# A helix and a strand against nicotinamidase

The surface covered by this binder, on a bacterial nicotinamidase, consisted mostly of loops, with exposed prolines, glycines offering bare backbone, and a few acidic side chains. A script made substitutions in a 69-residue minibinder, each round starting from the best design so far, the parent. The structures and all effects on binding came from a prediction model, so they are plausible guesses rather than measurements.

Target sequence: MAKDALIIVDVQNDFCEGGALEVVGAAEILAIINRLMSKFELVIATQDYHPPDHCSFDLWPPHCIAGTEGAELHKGIMVDRIKHFVKKGTLENKEAYSGFQETDLSSFLKSRGVKTIYLCGLATDYCVKATALDGLTEGFKVFVILDAIRAVSKETGGAALKEMEDRGVEFVRSDSWETT

Starting binder: NKYMLTRELAKALYRLLPPGRRPVLIVRDIPDGYKVILKFSPDFSPEEREQTRRDLAEIFPDIAEWELQ

Computed backbone of the complex, before any changes:
């Protein structure tokens, strides 16, 4: 039986308003994501979850450090519907934009019979893109929910959407499907 | 800034406490500097909580306020 899954990518305090590496408009997607969760039996969230000496801090401000408030999912996300939490970027010397990289995400999804994944969250141009492209490589049909993502910048966001489309990622809006 | 302080406090907690026994670390700006909040799991005794604060305060003597939860 084919199942659809929703993957909420990195909607964490440090990527939202007031956080160490905030994404403009991040707060705007919270209510959309909460509504989306009611449309799916299976909801997964990914989290950057870095040790304090993580290699990504050469390029980015320190963010999403394991065991800090910054690494927690934003309080506006209703976590009671989330069936699985995937922590990524946990190895000091290994960057992980993708929720699939060095995690159990692929095996978890496949064990549940998932064939199609729907992505929302932060940021369009980095973790959402990387997770979407890896989802294709892992053999899933991949949708990205356009009104439930936000980009670090307009330029890199636009380039990321084009790259995802060119690779076979499909796009939908949160109000564009029917439950049957 | 508070994000760099958060990183340094997290590094200290990693040395002081084993995985699975680390409180959640919260850093707030206040008028007198920084307030550090440590949220412990219920299995920490009051003595263990205070010892953690004391160890951190020795390393970070300029923290203006502490809260143990």
């Amino acid at each position: 039986m084919a199942k659809d899954a929703l993957i909420i990518v990195d909607v964490q305090n440090d990527f939202c308003e007031g956080g160490a590496l905030e994404v403009v408009g991040a707060a705007e997607i919270l209510a959309i994501i909460n509504r989306l969760m009611s449309k799916f039996e299976l909801v997964i969230a990914t989290q950057d979850y870095h040790p304090p000496d993580h290699c990504s801090f050469d390029l980015w401000p320190p963010h999403c450090i394991a065991g800090t408030e910054g690494a927690e999912l934003h309080k506006g996300i209703m976590v009671d519907r989330i069936k699985h939490f995937v922590k990524k970027g946990t190895l000091e010397n290994k960057e992980a934009y993708s929720g699939f990289q060095e995690t159990d995400l692929s095996s978890f999804l496949k064990s549940r019979g998932v064939k199609t994944i729907y992505l929302c969250g932060l940021a369009t141009d980095y973790c959402v893109k990387a997770t979407a492209l890896d989802g294709l490589t892992e053999g899933f049909k991949v949708f990205v929910i356009l009104d439930a993502i936000r980009a670090v910048s307009k330029e890199t966001g636009g380039a990321a959407l084009k790259e995802m489309e060119d690779r076979g990622v499909e796009f939908v809006r949160s109000d564009s499907w029917e439950t049957t | 800034n508070k994000y760099m302080l958060t990183r340094e406090l997290a590094k200290a907690l990693y040395r002081l406490l084993p995985p699975g026994r680390r409180p959640v670390l919260i850093v707030r700006d206040i008028p007198d500097g920084y307030k550090v909040i440590l949220k412990f799991s219920p299995d920490f005794s009051p003595e263990e909580r205070e010892q953690t604060r004391r160890d951190l305060a020795e390393i970070f003597p300029d923290i203006a306020e502490w809260e143990l939860q």

The binder's first helix lay across the target's Pro52 and Pro62, with its Arg7 and Lys11 both pairing with target Asp53 and its Tyr3 reaching the target loop from Gly18 to Ala20. Its first strand ran beside target Gly67, Thr68 and Glu69, held by backbone hydrogen bonds from binder Leu25 and a salt bridge from binder Arg28 to Glu69.

## The periphery and the helix over target Pro52

Round 1 combined N1G and T52V, and predicted affinity stayed about the same. Binder position 1 lay in a loop and binder position 52 in the second helix. Neither made lasting contact with the target before or after, and the starting design remained the parent.

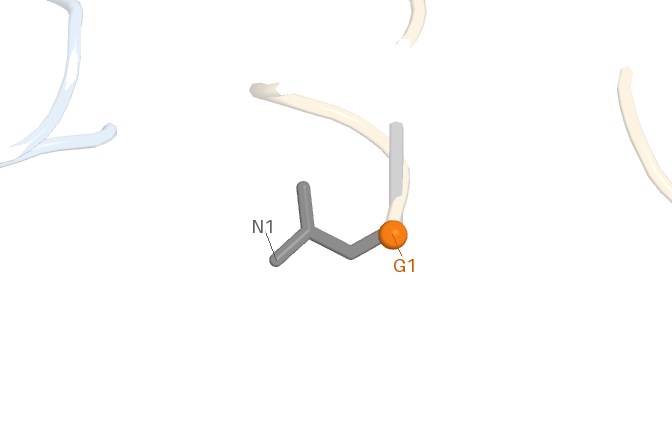
The N1G site, with no target residue near enough to draw; close-ups show the old side chain in gray, the new in orange and target residues in blue. The close-ups each come from a single predicted structure, whose polar contacts are dashed; a bond that most other predictions lack is treated as absent in the text.

Round 2 tried A10P, which was expected to hurt badly. Binder Ala10 had rested against target Pro52, and with proline there the binder could no longer be placed reliably. Proline lacks the amide hydrogen needed within a helix, so it probably distorted the segment carrying much of the interface.

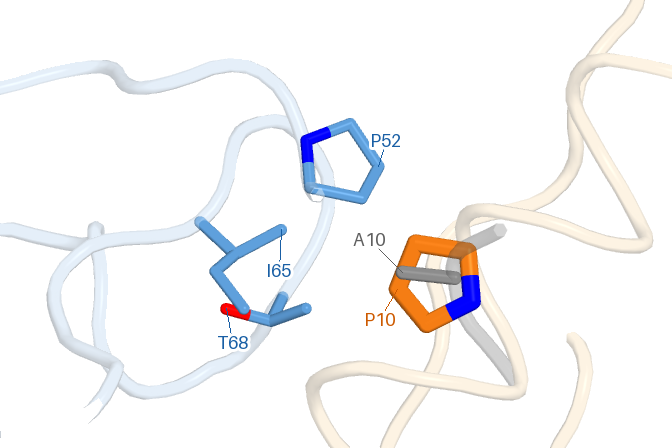
A10P beside target Pro52, Ile65 and Thr68.

With R7K and Y14V in round 3, predicted affinity rose. Binder Lys7 gave up the arginine's hydrogen bond to the backbone of target Pro52, but still lay against Pro52, Pro62 and Ile65 and paired with Asp53. Lysine suits such a site, offering a hydrocarbon stem to the nonpolar residues and a charged tip to the acid. Binder Val14 only grazed Pro52, where the tyrosine had packed. These contacts did not explain the gain, and neither substitution was tested alone. Both passed into the new parent.

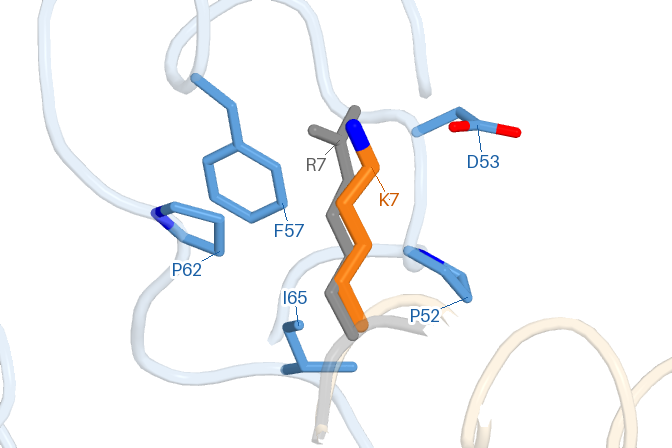
R7K among target Pro52, Asp53, Phe57, Pro62 and Ile65.

The predicted effect of K11R, in round 4, was neutral. Binder Arg11 kept the contact with target Pro52 and the salt bridge to Asp53, though it no longer packed against that aspartate. Meanwhile binder Lys7 lost its own bridge to Asp53, suggesting competition for the carboxylate. The parent was kept.

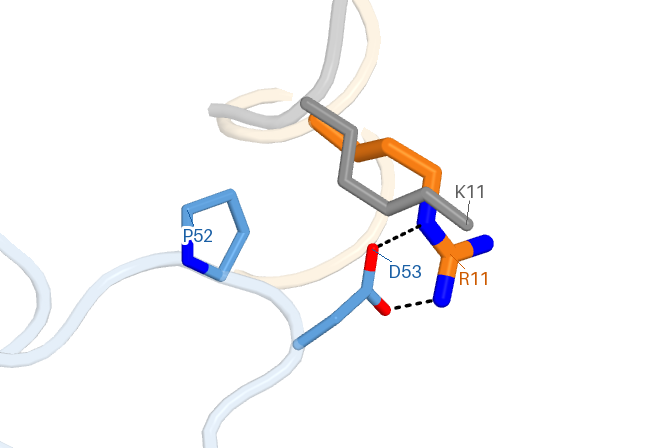
K11R with target Pro52 and Asp53.

## The strand along target Thr68, and the neighbouring helix

Round 5 introduced V24L, and the predicted effect was positive. In the binder's first strand, Val24 had touched target Thr68; leucine held that contact and also reached Glu72. Its extra length presumably let it cover more surface, perhaps including the aliphatic part of the glutamate. As the only change, Leu24 could be credited with the gain, and it was carried forward.

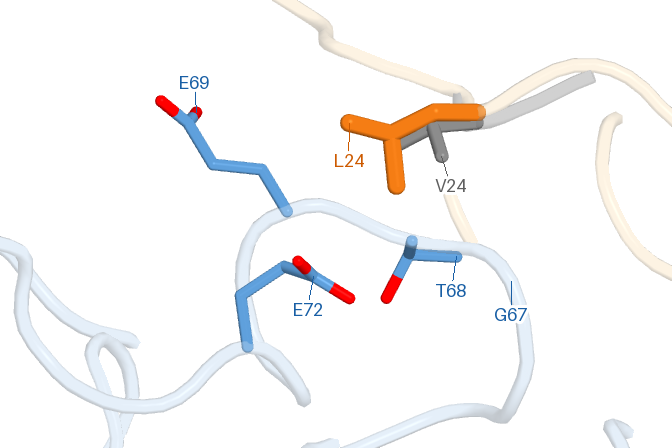
V24L alongside target Gly67, Thr68, Glu69 and Glu72.

In round 6, P23T, L24N and L25H went in together, and predicted affinity fell steeply. In the parent, binder Pro23 had brushed target Gly67, while Leu24 and Leu25 both lay against target Thr68. The variant had no dependable docking arrangement. Replacing adjacent leucines with polar residues may have unsettled the strand and its backbone pairing, though the blame could not be divided.

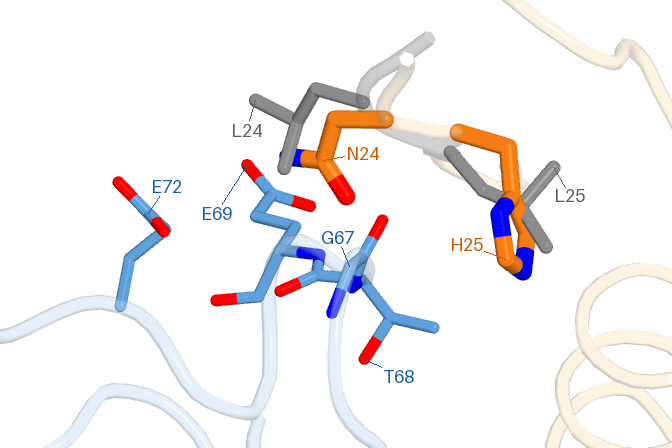
L24N and L25H laid onto the parent's pose, near target Gly67, Thr68, Glu69 and Glu72.

Round 7 brought Y3F, A10G and L25E, with a strongly negative predicted effect. Again the binder's position was too uncertain for contacts to be read. Glycine removed the methyl group that had met target Pro52 and may have loosened the helix, while glutamate put a negative charge on a strand running beside target Glu69. The loss of binder Tyr3's hydroxyl could also have contributed.

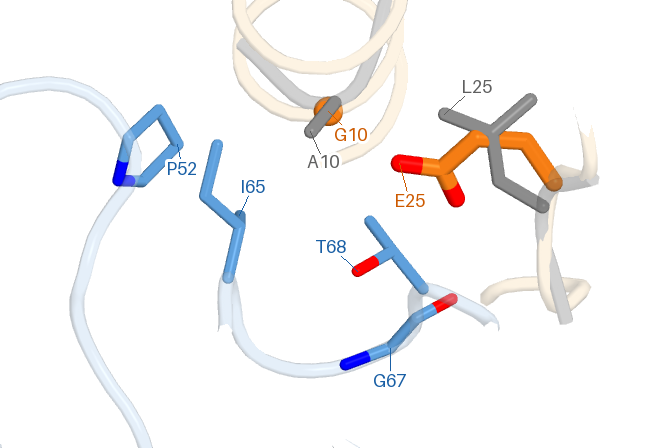
L25E and A10G superimposed on the parent's pose, with target Pro52, Ile65, Gly67 and Thr68.

The pair in round 8, Y3W and L25K, was expected to hurt severely. Binder Tyr3 had hydrogen-bonded to the backbone of target Gly18 and covered Gly19 and Ala20, but no convincing complex emerged for the variant. Tryptophan may have been too bulky there. Alternatively, since histidine, glutamate and lysine at binder position 25 had all accompanied this result, the strand may have needed its leucine.

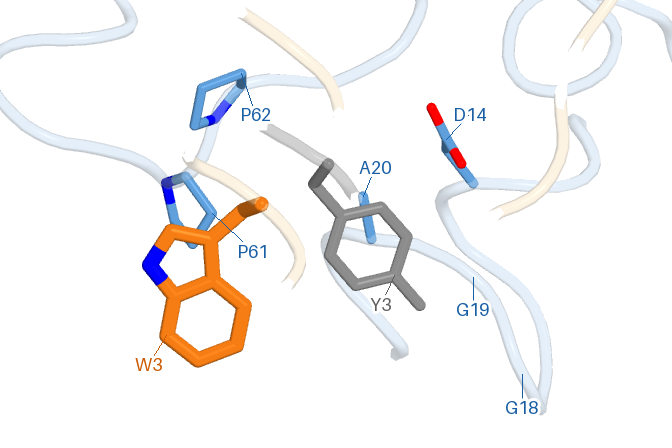
Y3W near target Asp14, Gly18, Gly19, Ala20 and Pro62.

## Target Asp53, Glu69 and the glycine loop

Round 9 tested K2R, K11E and R28N, and predicted affinity dropped sharply. Binder Arg2 gained a hydrogen bond to the backbone of target Gly18, and binder Leu24 picked up target Gly67. However, Glu11 lost the salt bridge to target Asp53, and Asn28 lost the one to target Glu69. Those losses, along with an acid now facing an acid, probably outweighed the additions.

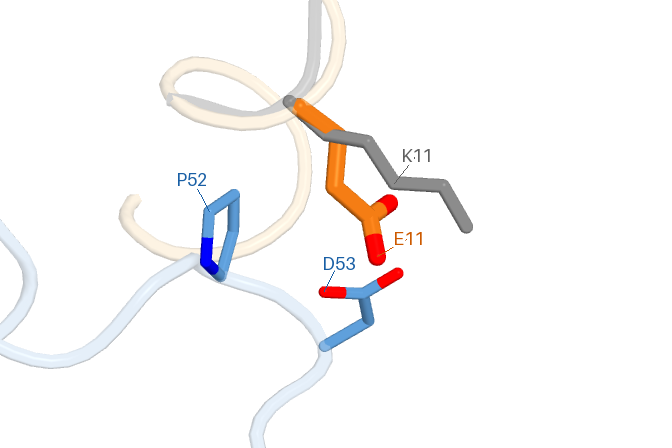
K11E opposite target Pro52 and Asp53.

For T6Q and K7R in round 10, the predicted effect was negative. Binder Gln6 touched target Thr68 as the threonine had. Binder Arg7 recovered its hydrogen bond to the target's Pro52 backbone, but lacked the Asp53 salt bridge and the Phe57 contact that lysine made in this parent. Binder Lys11 also stopped packing against Asp53. Together with round 3, this suggested a preference for lysine at position 7, although neither round isolated it.

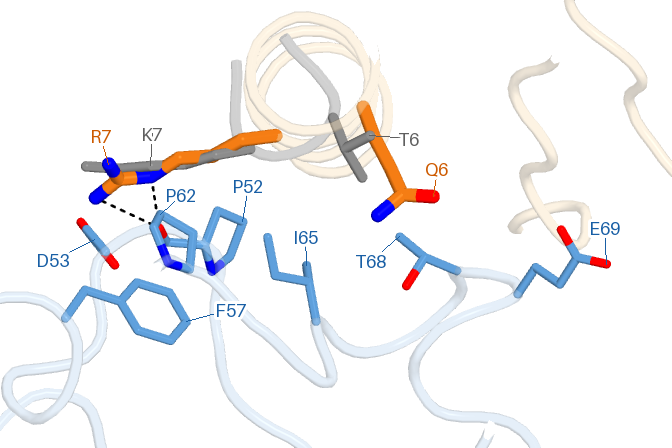
K7R and T6Q with target Pro52, Asp53, Phe57, Pro62, Ile65 and Thr68.

Y3S, alone in round 11, left predicted affinity essentially unchanged. Binder Ser3 let go of target Gly18, Gly19 and Ala20 and settled against Pro62 instead. Either the new contact compensated, or the tyrosine contributed less than its interactions suggested. The parent retained Tyr3.

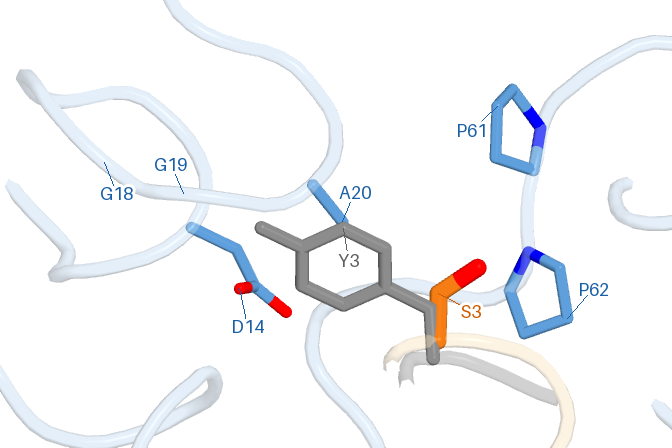
Y3S with target Gly18, Gly19, Ala20, Pro61 and Pro62.

Round 12 paired K7G with P23A and was expected to hurt greatly. Binder Ala23 skimmed target Gly67 much as the proline had. Binder Gly7, by contrast, kept only faint contact with target Pro52 and Ile65, losing Phe57, Pro62 and the bridge to Asp53. Removing the lysine side chain was the likelier cause, perhaps compounded by glycine's weak preference for helices.

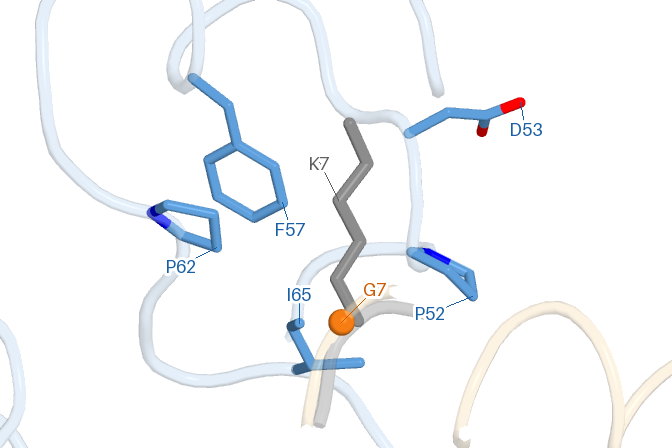
K7G facing target Pro52, Asp53, Phe57, Pro62 and Ile65.

After Y3F, L24N and R28N in round 13, predicted affinity fell a long way. Binder Phe3 still covered target Gly19 and Ala20 but made no hydrogen bond to Gly18. On the binder strand, Asn24 traded target Thr68 and Glu72 for Gly67, and Asn28 scarcely reached target Glu69. Since position 3 had tolerated serine, the strand substitutions seemed the more probable culprits.

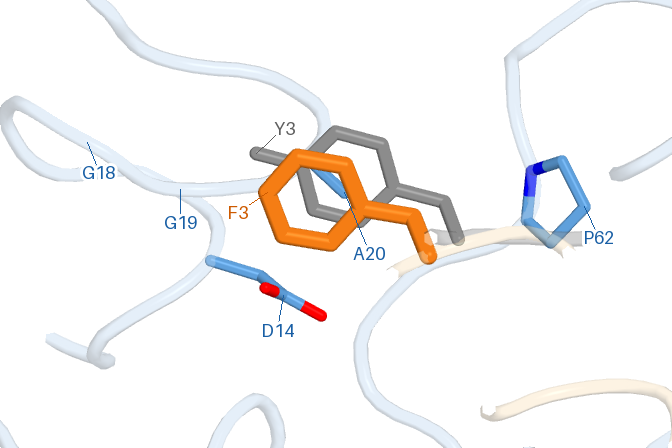
Y3F beside target Asp14, Gly18, Gly19, Ala20 and Pro62.

Round 14 combined Y3R, K7V and K11R, and the predicted effect was heavily negative. Binder Arg3 hydrogen-bonded to the backbone of target Gly18 and Gly19, and binder Arg11 maintained a bridge to target Asp53. The short, uncharged Val7 retained target Pro62 and Ile65 but lost Pro52, Phe57 and Asp53, while binder Met4 came away from Pro62. Extra bonding to the glycine loop apparently could not make up for a poorly filled site at position 7.

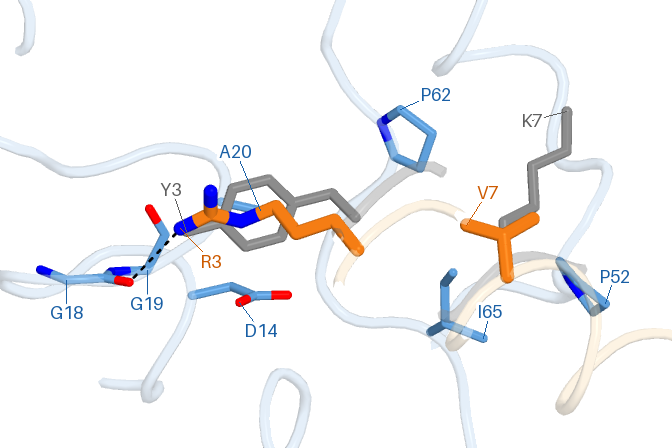
Y3R and K7V with target Gly18, Gly19, Ala20, Pro52, Pro62 and Ile65.

## The strand pairing and the helix near target Pro62

In round 15, K11R and L25F were expected to hurt considerably. Binder Arg11 preserved the lysine's contacts, but binder Phe25 lost the backbone hydrogen bond to target Glu69 while keeping the one to Gly67. Its neighbour Leu24 slipped from target Thr68 and Glu72 onto Gly67. K11R had been neutral on an earlier parent, so the aromatic ring was the likely cause, displacing the strand despite being hydrophobic.

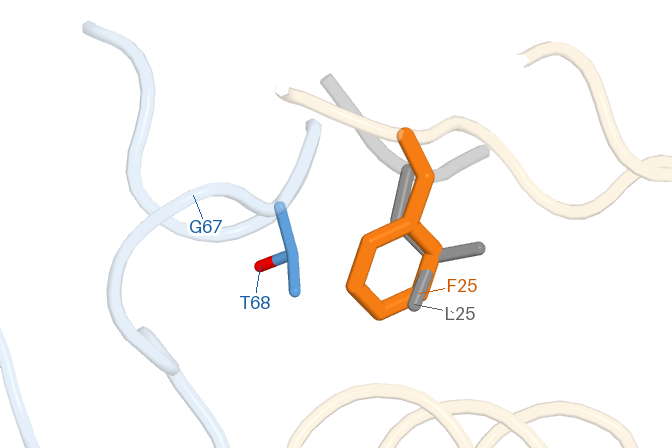
L25F next to target Gly67 and Thr68.

Round 16 made M4E, K11R and P42S, and predicted affinity rose. Binder Glu4 lay against target Pro62 as methionine had, binder Arg11 touched target Pro52 and paired with Asp53, and position 42, in a binder loop, still made no lasting contact. The contacts offered no clear explanation, and no single substitution could claim the gain. All three were kept.

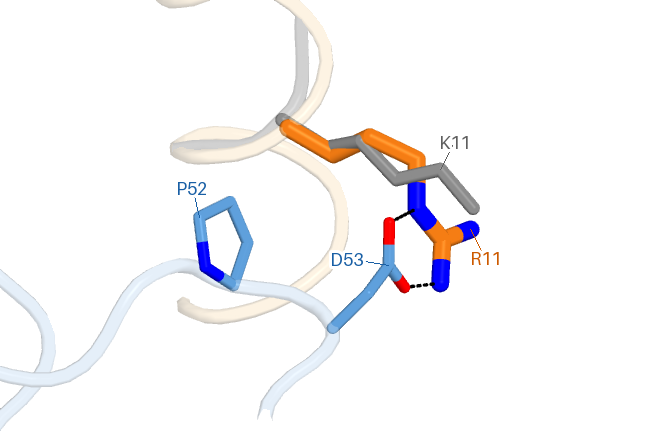
K11R shown against target Pro52 and Asp53.

## The interface as a whole

The round 16 design was the best overall, carrying M4E, R7K, K11R, Y14V, V24L and P42S. Its predicted affinity was far above that of the start, and its interface was modelled with confidence.

Final binder: NKYELTKELARALVRLLPPGRRPLLIVRDIPDGYKVILKFSSDFSPEEREQTRRDLAEIFPDIAEWELQ

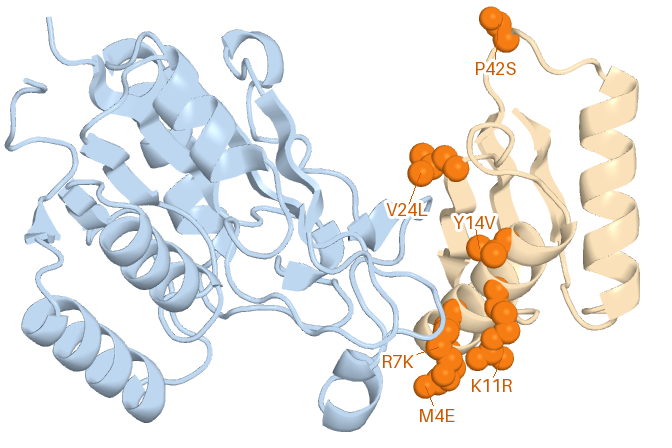
The final complex, with the target pale blue, the binder pale orange and side chains that differ from the start as orange spheres.

On the binder helix, the predictions favored lysine at position 7, lying across target Pro52, Phe57, Pro62 and Ile65. That packing may have mattered more than its salt bridge, which was absent from the final design. They also favored alanine at binder position 10 and either lysine or arginine at 11 to meet target Asp53. Binder position 3 tolerated serine, and position 4 accommodated glutamate.

On the binder strand, they favored leucine at 24 to reach target Thr68 and Glu72, leucine at 25 with its backbone paired to target Gly67 and Glu69, and arginine at 28 opposite Glu69. Proline at binder position 10 was the clearest thing to avoid. On the less direct evidence of combined substitutions, the predictions also disfavored glycine at 7 or 10, valine at 7, an acid at 11, asparagine at 24 or 28, and charged or aromatic side chains at 25.